# Reshaping an antibody against a DnaB-like N-terminal domain

Our target is a Pseudomonas protein containing a DnaB helicase-like N-terminal domain, and the sequence may cover just one domain: MSLLDLVPPHSIEVEQGVIGGLLLDNSAWDLVADMLSAGDFFRRDHRMIYQAIEKLAARGSPIDVVTVFECLDEPDEAGGVG

Our starting binder is an antibody Fv, with a heavy and a light chain: VH: QVQLVQSGAEVKKPGSSVKVSCKASGGTLRVNVVSWVRQAPGQGLEWMGWILVLVDDTNYAQKFQGRVIITADESSNTAYMELNSLKSEDTAVYYCAKNMHQRSSSGGSKYVIVLEIWGQGTMVTVSS VL: DIVLTQTPLSLPVSLGDQASISCRSSQSLLDSNGDNNLHWYLQKPGQSPKLLIYKASERFSGVPDRFSGSGSGTDFTLKISRVEAEDLGVYFCSQSLTPLYLTFGAGTKLELK

Predicted starting complex, target first:
């Protein structure tokens, strides 16, 4: 399956798979980041998770389930998702 | 500190389905990968699949693709495994297990699935 | 598919013996981060499996130091320096080189002579 088949997500299941893949192995982040923005996700929670991934990547931080969850919980203008 | 408690033993007829539950206490499943592993009597361990609970992402072993459904309910902190079209060969103890959280020590981020904590097992017997 | 071959399948011992169990992988389990994705579990009679060693050599919390793991790539060894009664059971190696699927070896039964 080519990366073009994943982007943009066209179902909730594809959104889950894209985010799940990034949480478990983000070696392809640079390619995904060129193709997707948070606004391409239908569900609000998926958008917030994707934004957390973007933030961690920008910091040069590891991206995994725990770091994303902690990032969602950080104090920000709107507070964390939790 | 997380503990996993599974639903009780079941006796099923061929062709039916079973749904085994795995309730966590002492911590949330939300940030976890939960695997299901089975063991036929006198046999080894066979991985069936997992769920990444945060986003409900699932992955199944090819042998079970199309027959297994793994789900989770965050509100009850419970994972489920449903196996359809049961055959006598599906007689086994079914385990849930949660992953160990660990980070790579190098610059790349890769999640290593290590089954840290196991449920007590659920015996499913499929007989005519 | 990554196949794990354990030898021996049965290992009779006396208490106090040293025991050594081998796990051979059909593919290298060394990932790009330098980690060997080979793990060891013990299933004592009548119990669920329990984690002993992860990433080939890392002892899980609470596991006695008489257990040690070694190896890299395709060849891995679990050693028990002095077998105790609570060590009896079936030892499984497992691989998780990718998060997409896990496999187990067939198991090695450590039992009294």
């Amino acid at each position: 399956m080519s990366l073009l088949d994943l982007v943009p997500p066209h179902s909730i299941e594809v959104e889950q798979g894209v985010i799940g893949g990034l949480l478990l192995d983000n070696s392809a982040w640079d390619l995904v980041a060129d193709m997707l923005s948070a606004g391409d996700f239908f569900r609000r929670d998926h958008r917030m998770i994707y934004q957390a991934i973007e933030k961690l990547a920008a910091r040069g931080s590891p991206i995994d389930v725990v770091t994303v969850f902690e990032c969602l919980d950080e104090p920000d203008e709107a507070g964390g998702v939790g | 500190q997380v503990q996993l408690v599974q639903s009780g033993a079941e006796v099923k007829k061929p062709g039916s389905s079973v749904k085994v539950s795995c309730k966590a206490s002492g911590g949330t499943l939300r940030v976890n990968v939960v695997s299901w592993v089975r063991q036929a009597p006198g046999q080894g361990l066979e991985w069936m699949g997992w769920i990444l609970v945060l986003v409900d992402d699932t992955n199944y072993a090819q042998k079970f693709q199309g027959r297994v459904i793994i789900t989770a309910d965050e509100s009850s902190n419970t994972a489920y495994m449903e196996l359809n079209s049961l055959k006598s060969e599906d007689t086994a103890v079914y385990y849930c297990a949660k992953n160990m959280h660990q980070r790579s020590s190098s610059g790349g981020s890769k999640y290593v699935i290590v089954l840290e904590i196991w449920g007590q097992g659920t015996m499913v017997t499929v007989s005519s | 598919d990554i196949v794990l071959t354990q030898t021996p399948l049965s290992l009779p011992v006396s208490l106090g013996d040293q025991a050594s169990i081998s796990c051979r992988s059909s593919q290298s389990l060394l990932d790009s981060n330098g980690d060997n994705n080979l793990h060891w579990y013990l299933q004592k009679p009548g119990q669920s499996p329990k984690l002993l060693i992860y990433k080939a050599s890392e002892r899980f919390s609470g596991v006695p130091d008489r257990f040690s793991g070694s190896g890299s790539g395709t060849d891995f060894t679990l050693k028990i320096s002095r077998v105790e009664a609570e060590d009896l059971g079936v030892y499984f190696c497992s691989q998780s080189l990718t998060p997409l699927y896990l496999t187990f070896g067939a198991g090695t039964k450590l039992e009294l002579k």

Everything you hear about structure and binding is computed; nothing has been measured. Numbering runs sequentially along each chain.

Let's look at the site. The target offers a greasy helical surface around I19, G20, L23, L24, V65, V66 and F69, bordered by polar Q16 and E70 and by loops carrying N26 and I63. Heavy CDR-H1 rests on V65 and F69, CDR-H2 covers the helix from Q16 to L24, and CDR-H3 reaches L24, I63, V66 and E70. Light P99 also leans on L24. Each step alters the best design so far, which I'll call the template.

## Heavy L52K

We begin with L to K at heavy position 52, where leucine nestles against the target's G20, L23, L24 and V65. The predicted association is strongly disfavored relative to the template. No reliable bound arrangement emerges, probably because lysine brings a charge into a hydrophobic patch. Leucine stays.

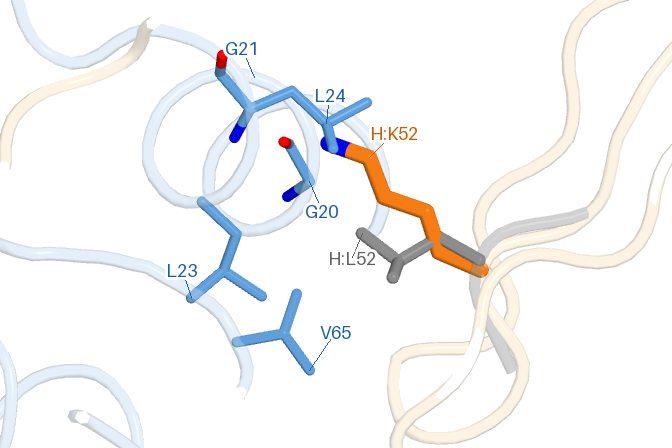
Heavy L52K, laid onto the earlier pose near target G20, L23, L24 and V65, with the old side chain gray, the new one orange and target residues blue. Each close-up shows one of several predicted models, with close polar atoms joined by dashes; the description keeps to bonds found in a majority of the models.

## Heavy D56G

Now take D to G at heavy position 56. The aspartate only grazes the target's Q16. Once glycine is introduced, the modelled interaction persists essentially unaltered. Glycine grazes Q16 too, suggesting that this side chain contributes little. The template stands.

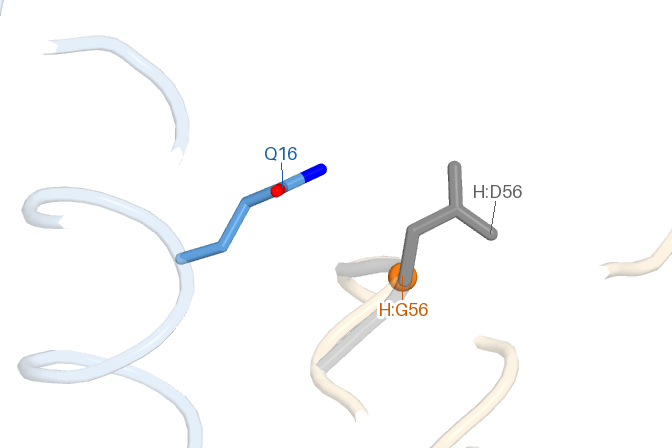
Heavy D56G beside target Q16.

## Heavy V55Q

Next door, we try V to Q at heavy position 55. Valine rests on the target's I19, and its backbone hydrogen-bonds to Q16. For this variant, we'd expect far weaker binding than the template's. The complex cannot be placed with confidence; a longer, polar side chain presumably suits this greasy spot poorly. We keep valine.

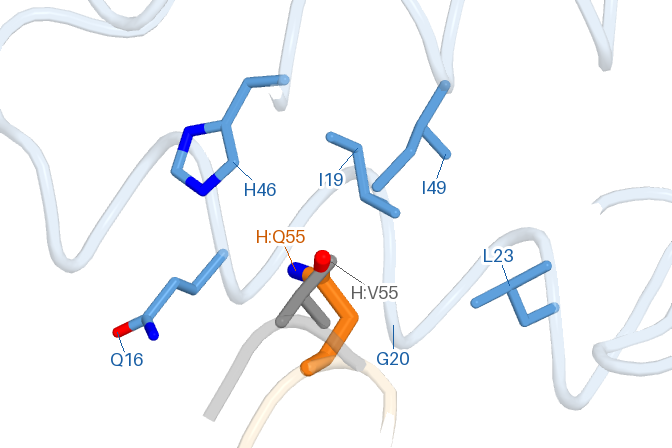
Heavy V55Q among target Q16, I19, G20 and L23.

## Heavy V31L and D57S

This step pairs V to L at heavy position 31 with D to S at heavy position 57. The valine lies against the target's V65 and F69, the aspartate against Q16 and G20. The sequence containing both is predicted to bind more tightly, and becomes the template.

Leucine keeps valine's partners, while serine just brushes Q16, G17 and G20. Elsewhere, heavy S104 gains hydrogen bonds to the target's I63 and D64, heavy S109 loses its bond to I63, and heavy L52 leaves V65. Better hydrophobic filling could help, as could removing a charge pressed against the helix, but we can't apportion the credit.

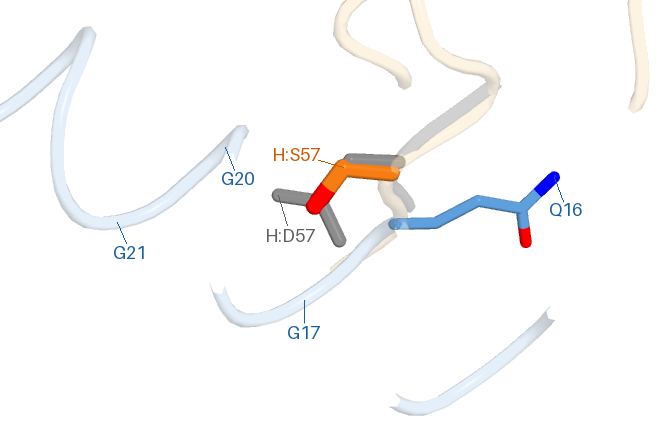
Heavy D57S beside target Q16, G17, G20 and G21.

## Heavy S109T

In CDR-H3, we try S to T at heavy position 109, which now hydrogen-bonds to the target's N26, backbone to backbone. The computed association is on par with the template's. Threonine preserves that link and adds another from its backbone to N26, with no evident benefit. Its extra methyl seems tolerated, and we stay with serine.

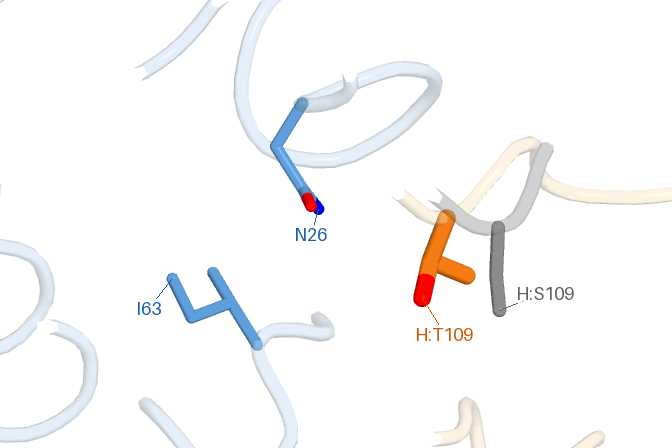
Heavy S109T near target N26 and I63.

## Heavy S109R

What about S to R at heavy position 109, starting from that same backbone link to N26? Once arginine is introduced, the predicted interaction weakens. The link survives, so the contacts don't explain the loss. Perhaps a long, charged side chain is harder to accommodate than serine or threonine. Serine remains.

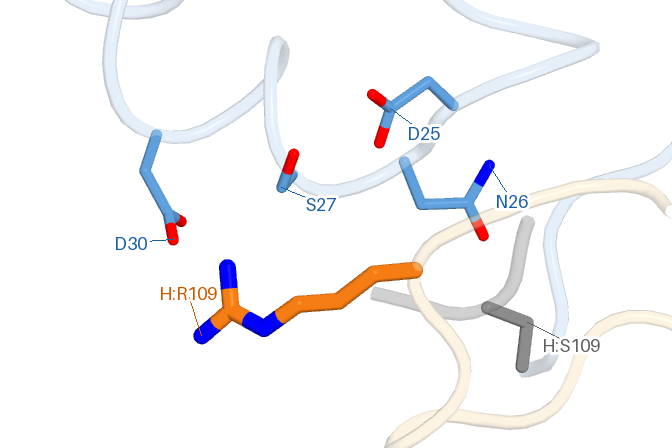
Heavy S109R near target D25, N26, S27 and D30.

## Heavy Y111V

Further along comes Y to V at heavy position 111. Tyrosine sits against the target's L24, and their backbones share a hydrogen bond. For the valine variant, we'd expect stronger binding, so we carry it forward.

Both interactions with L24 remain, while heavy S104 gives up its bond to the target's I63. The contacts offer no clear reason for the gain, though a compact, beta-branched residue may favor the extended backbone that pairs with L24.

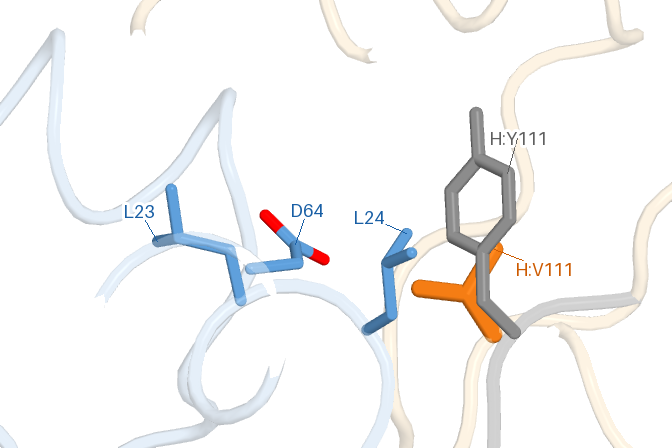
Heavy Y111V near target L23, L24 and D64.

## Heavy L31T

Back in CDR-H1, we make L to T at heavy position 31, where leucine currently rests on the target's F69. This sequence is predicted to bind more loosely. Threonine reaches both V65 and F69, but touching more neighbors needn't mean binding better: its hydroxyl is probably a poor match for them. We retain leucine.

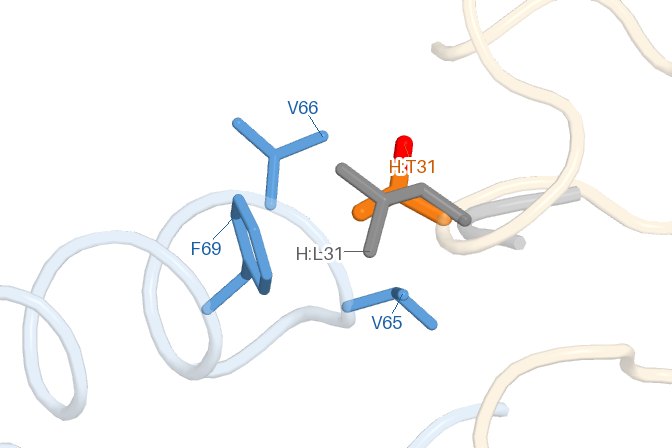
Heavy L31T beside target V65, V66 and F69.

## Heavy R30G

Consider R to G at heavy position 30. In this template, arginine only skims the target's F69 and V81. The modelled association is disfavored relative to the template. Glycine merely brushes V65. Such faint contacts explain little, but glycine may loosen the loop, or the positive charge may matter against an acidic target. Arginine stays.

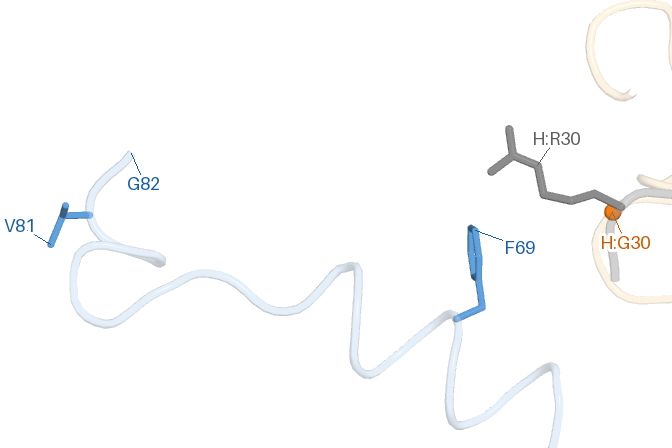
Heavy R30G near target F69, V81 and G82.

## Heavy L54V

Now we try L to V at heavy position 54, where leucine makes only glancing contact with the target's L23, I49 and V65. Once valine is introduced, the predicted interaction strengthens, giving us a new template.

Valine settles against F69, and the surroundings shift. Heavy L31 gains the target's V66, heavy V33 gains L24, and heavy G107 pairs backbones with I63, while heavy V55 lets go of Q16 and I19. The shorter side chain may allow the loops to seat more snugly.

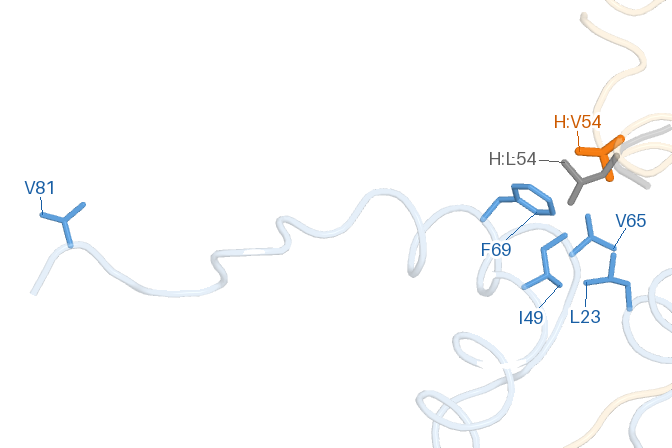
Heavy L54V among target L23, I49, V65 and F69.

## Heavy G108F

Our next substitution is G to F at heavy position 108. Glycine is scarcely in contact with the target's N26 and S27. For this variant, we'd expect stronger binding than the template's, and we adopt it.

The ring lies against N26, W29 and I63, although heavy S109 loses a backbone bond with S27. The likely gain comes from covering aromatic and aliphatic surface that glycine cannot reach.

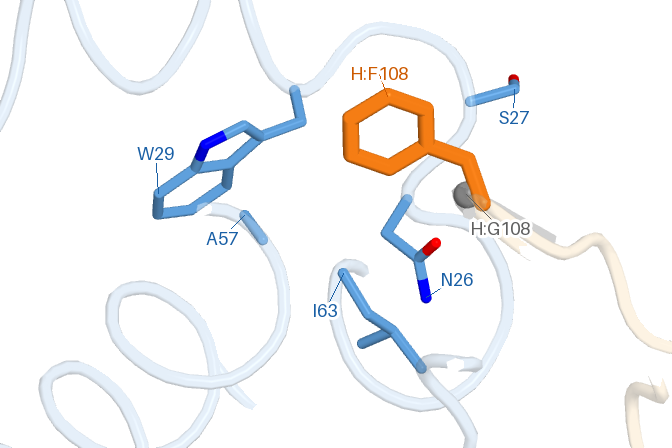
Heavy G108F near target N26, S27, W29 and I63.

## Heavy D56G on the current template

We revisit D to G at heavy position 56, with aspartate still just grazing the target's Q16. The predicted tightness of binding is about unchanged. Glycine makes the same faint contact, and heavy V55 regains its backbone bond to Q16. Again the side chain looks dispensable, and the template stands.

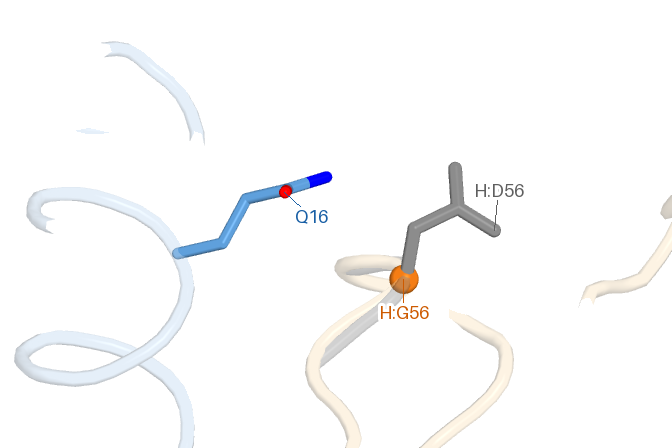
Heavy D56G beside target Q16, in the current template.

## Heavy S57R and S109A

Here we combine S to R at heavy position 57 with S to A at heavy position 109. At this stage, S57 hydrogen-bonds to the target's Q16 backbone, and S109 to the I63 backbone as well as to N26. The computed association is strongly disfavored relative to the template.

Arginine lies against Q16, G17 and G20 without serine's bond. Alanine keeps the N26 links but loses I63, and heavy V33 comes off L24. Missing hydroxyls and arginine's bulk are plausible causes, though neither substitution is tested alone. Both serines stay.

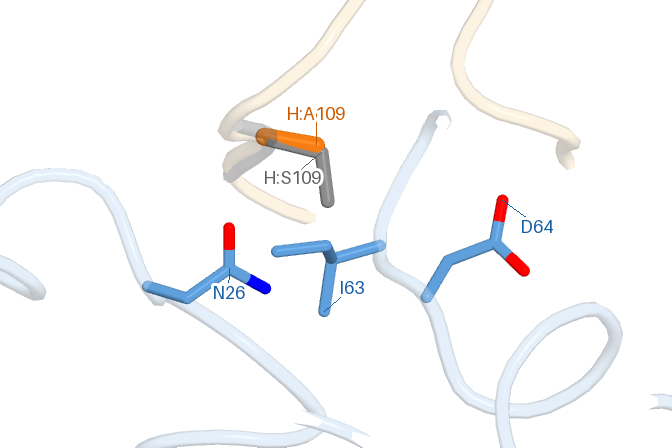
Heavy S109A near target N26, I63 and D64.

## Heavy F108Y

Now try F to Y at heavy position 108, whose ring contacts the target's N26, W29 and I63. Once tyrosine is introduced, the modelled interaction stays much the same. It keeps those partners, reaches S27 and D30, and hydrogen-bonds to D30. That bond may only repay the cost of taking the groups away from water. We keep phenylalanine.

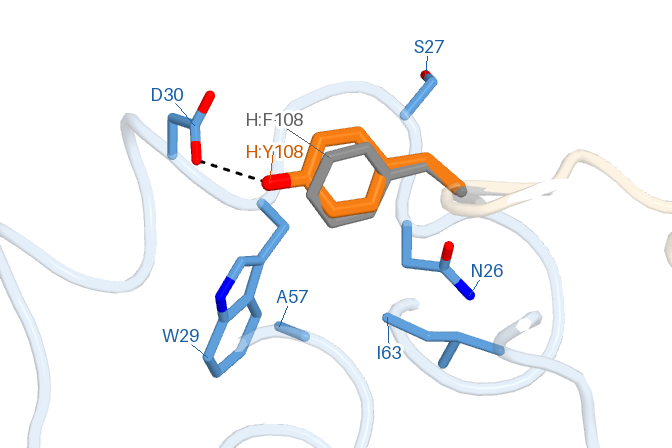
Heavy F108Y near target N26, W29, D30 and I63.

## Heavy L31Y and V55E

This step pairs L to Y at heavy position 31 with V to E at heavy position 55. Leucine covers the target's V65, V66 and F69, and valine now sits on L23. We'd expect far weaker binding than the template's, and no dependable pose emerges. Glutamate in a greasy spot would echo the glutamine result, but tyrosine could also crowd its neighbors, so the cause stays open. Neither is kept.

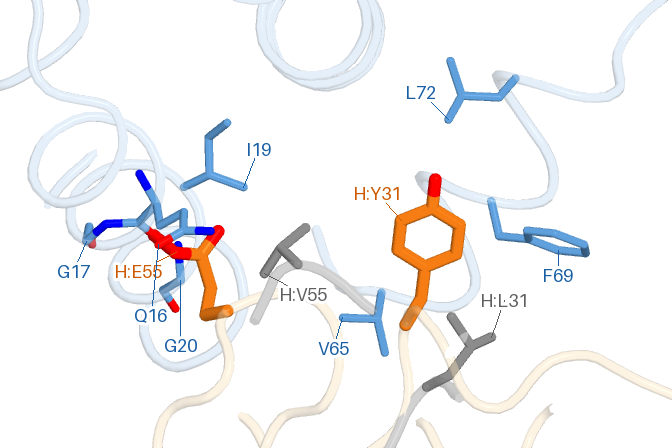
Heavy L31Y and V55E near target Q16, I19, V65 and F69.

## What this target wants

The best design overall carries heavy V31L, L54V, D57S, G108F and Y111V. It has a confidently modelled interface and is predicted to bind far better than the start.

Here is its sequence: VH: QVQLVQSGAEVKKPGSSVKVSCKASGGTLRLNVVSWVRQAPGQGLEWMGWILVVVDSTNYAQKFQGRVIITADESSNTAYMELNSLKSEDTAVYYCAKNMHQRSSSGFSKVVIVLEIWGQGTMVTVSS VL: DIVLTQTPLSLPVSLGDQASISCRSSQSLLDSNGDNNLHWYLQKPGQSPKLLIYKASERFSGVPDRFSGSGSGTDFTLKISRVEAEDLGVYFCSQSLTPLYLTFGAGTKLELK

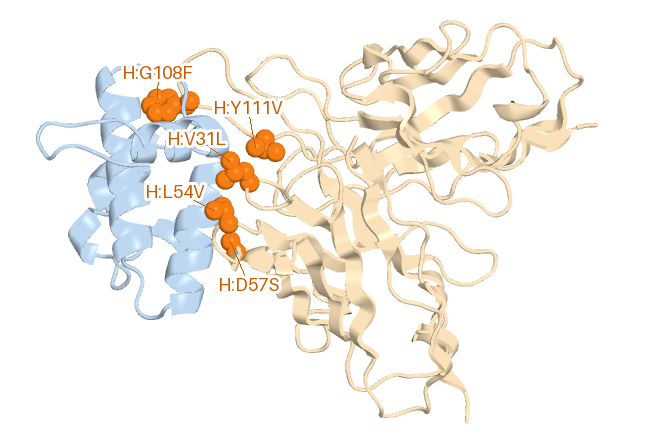
The final complex, with the target pale blue, the binder pale orange and side chains that differ from the start as orange spheres.

The predictions favor a hydrophobic center. Heavy L52 and V55 meet the target's L23, while heavy V33, W50, L52 and V111 surround L24. Heavy L31 covers V65, V66 and F69, with heavy V54 joining it on F69. Valine is preferred to the larger residues at heavy 54 and 111, whereas heavy 108 benefits from an aromatic ring against W29 and I63.

Around that center, the models favor small polar residues at heavy 57 and 109, and retain CDR-H3 backbone bonds to the target's L24, N26 and I63. Heavy R103 forms a salt bridge with E70, though no step tests it. Heavy 56 accepts aspartate or glycine.

What the predictions discourage is charge or polarity at heavy 52 and 55, threonine at heavy 31, glycine in place of heavy R30, and arginine at heavy 109. They favor fitting the greasy surface closely, and an extra hydrogen bond alone may bring no gain.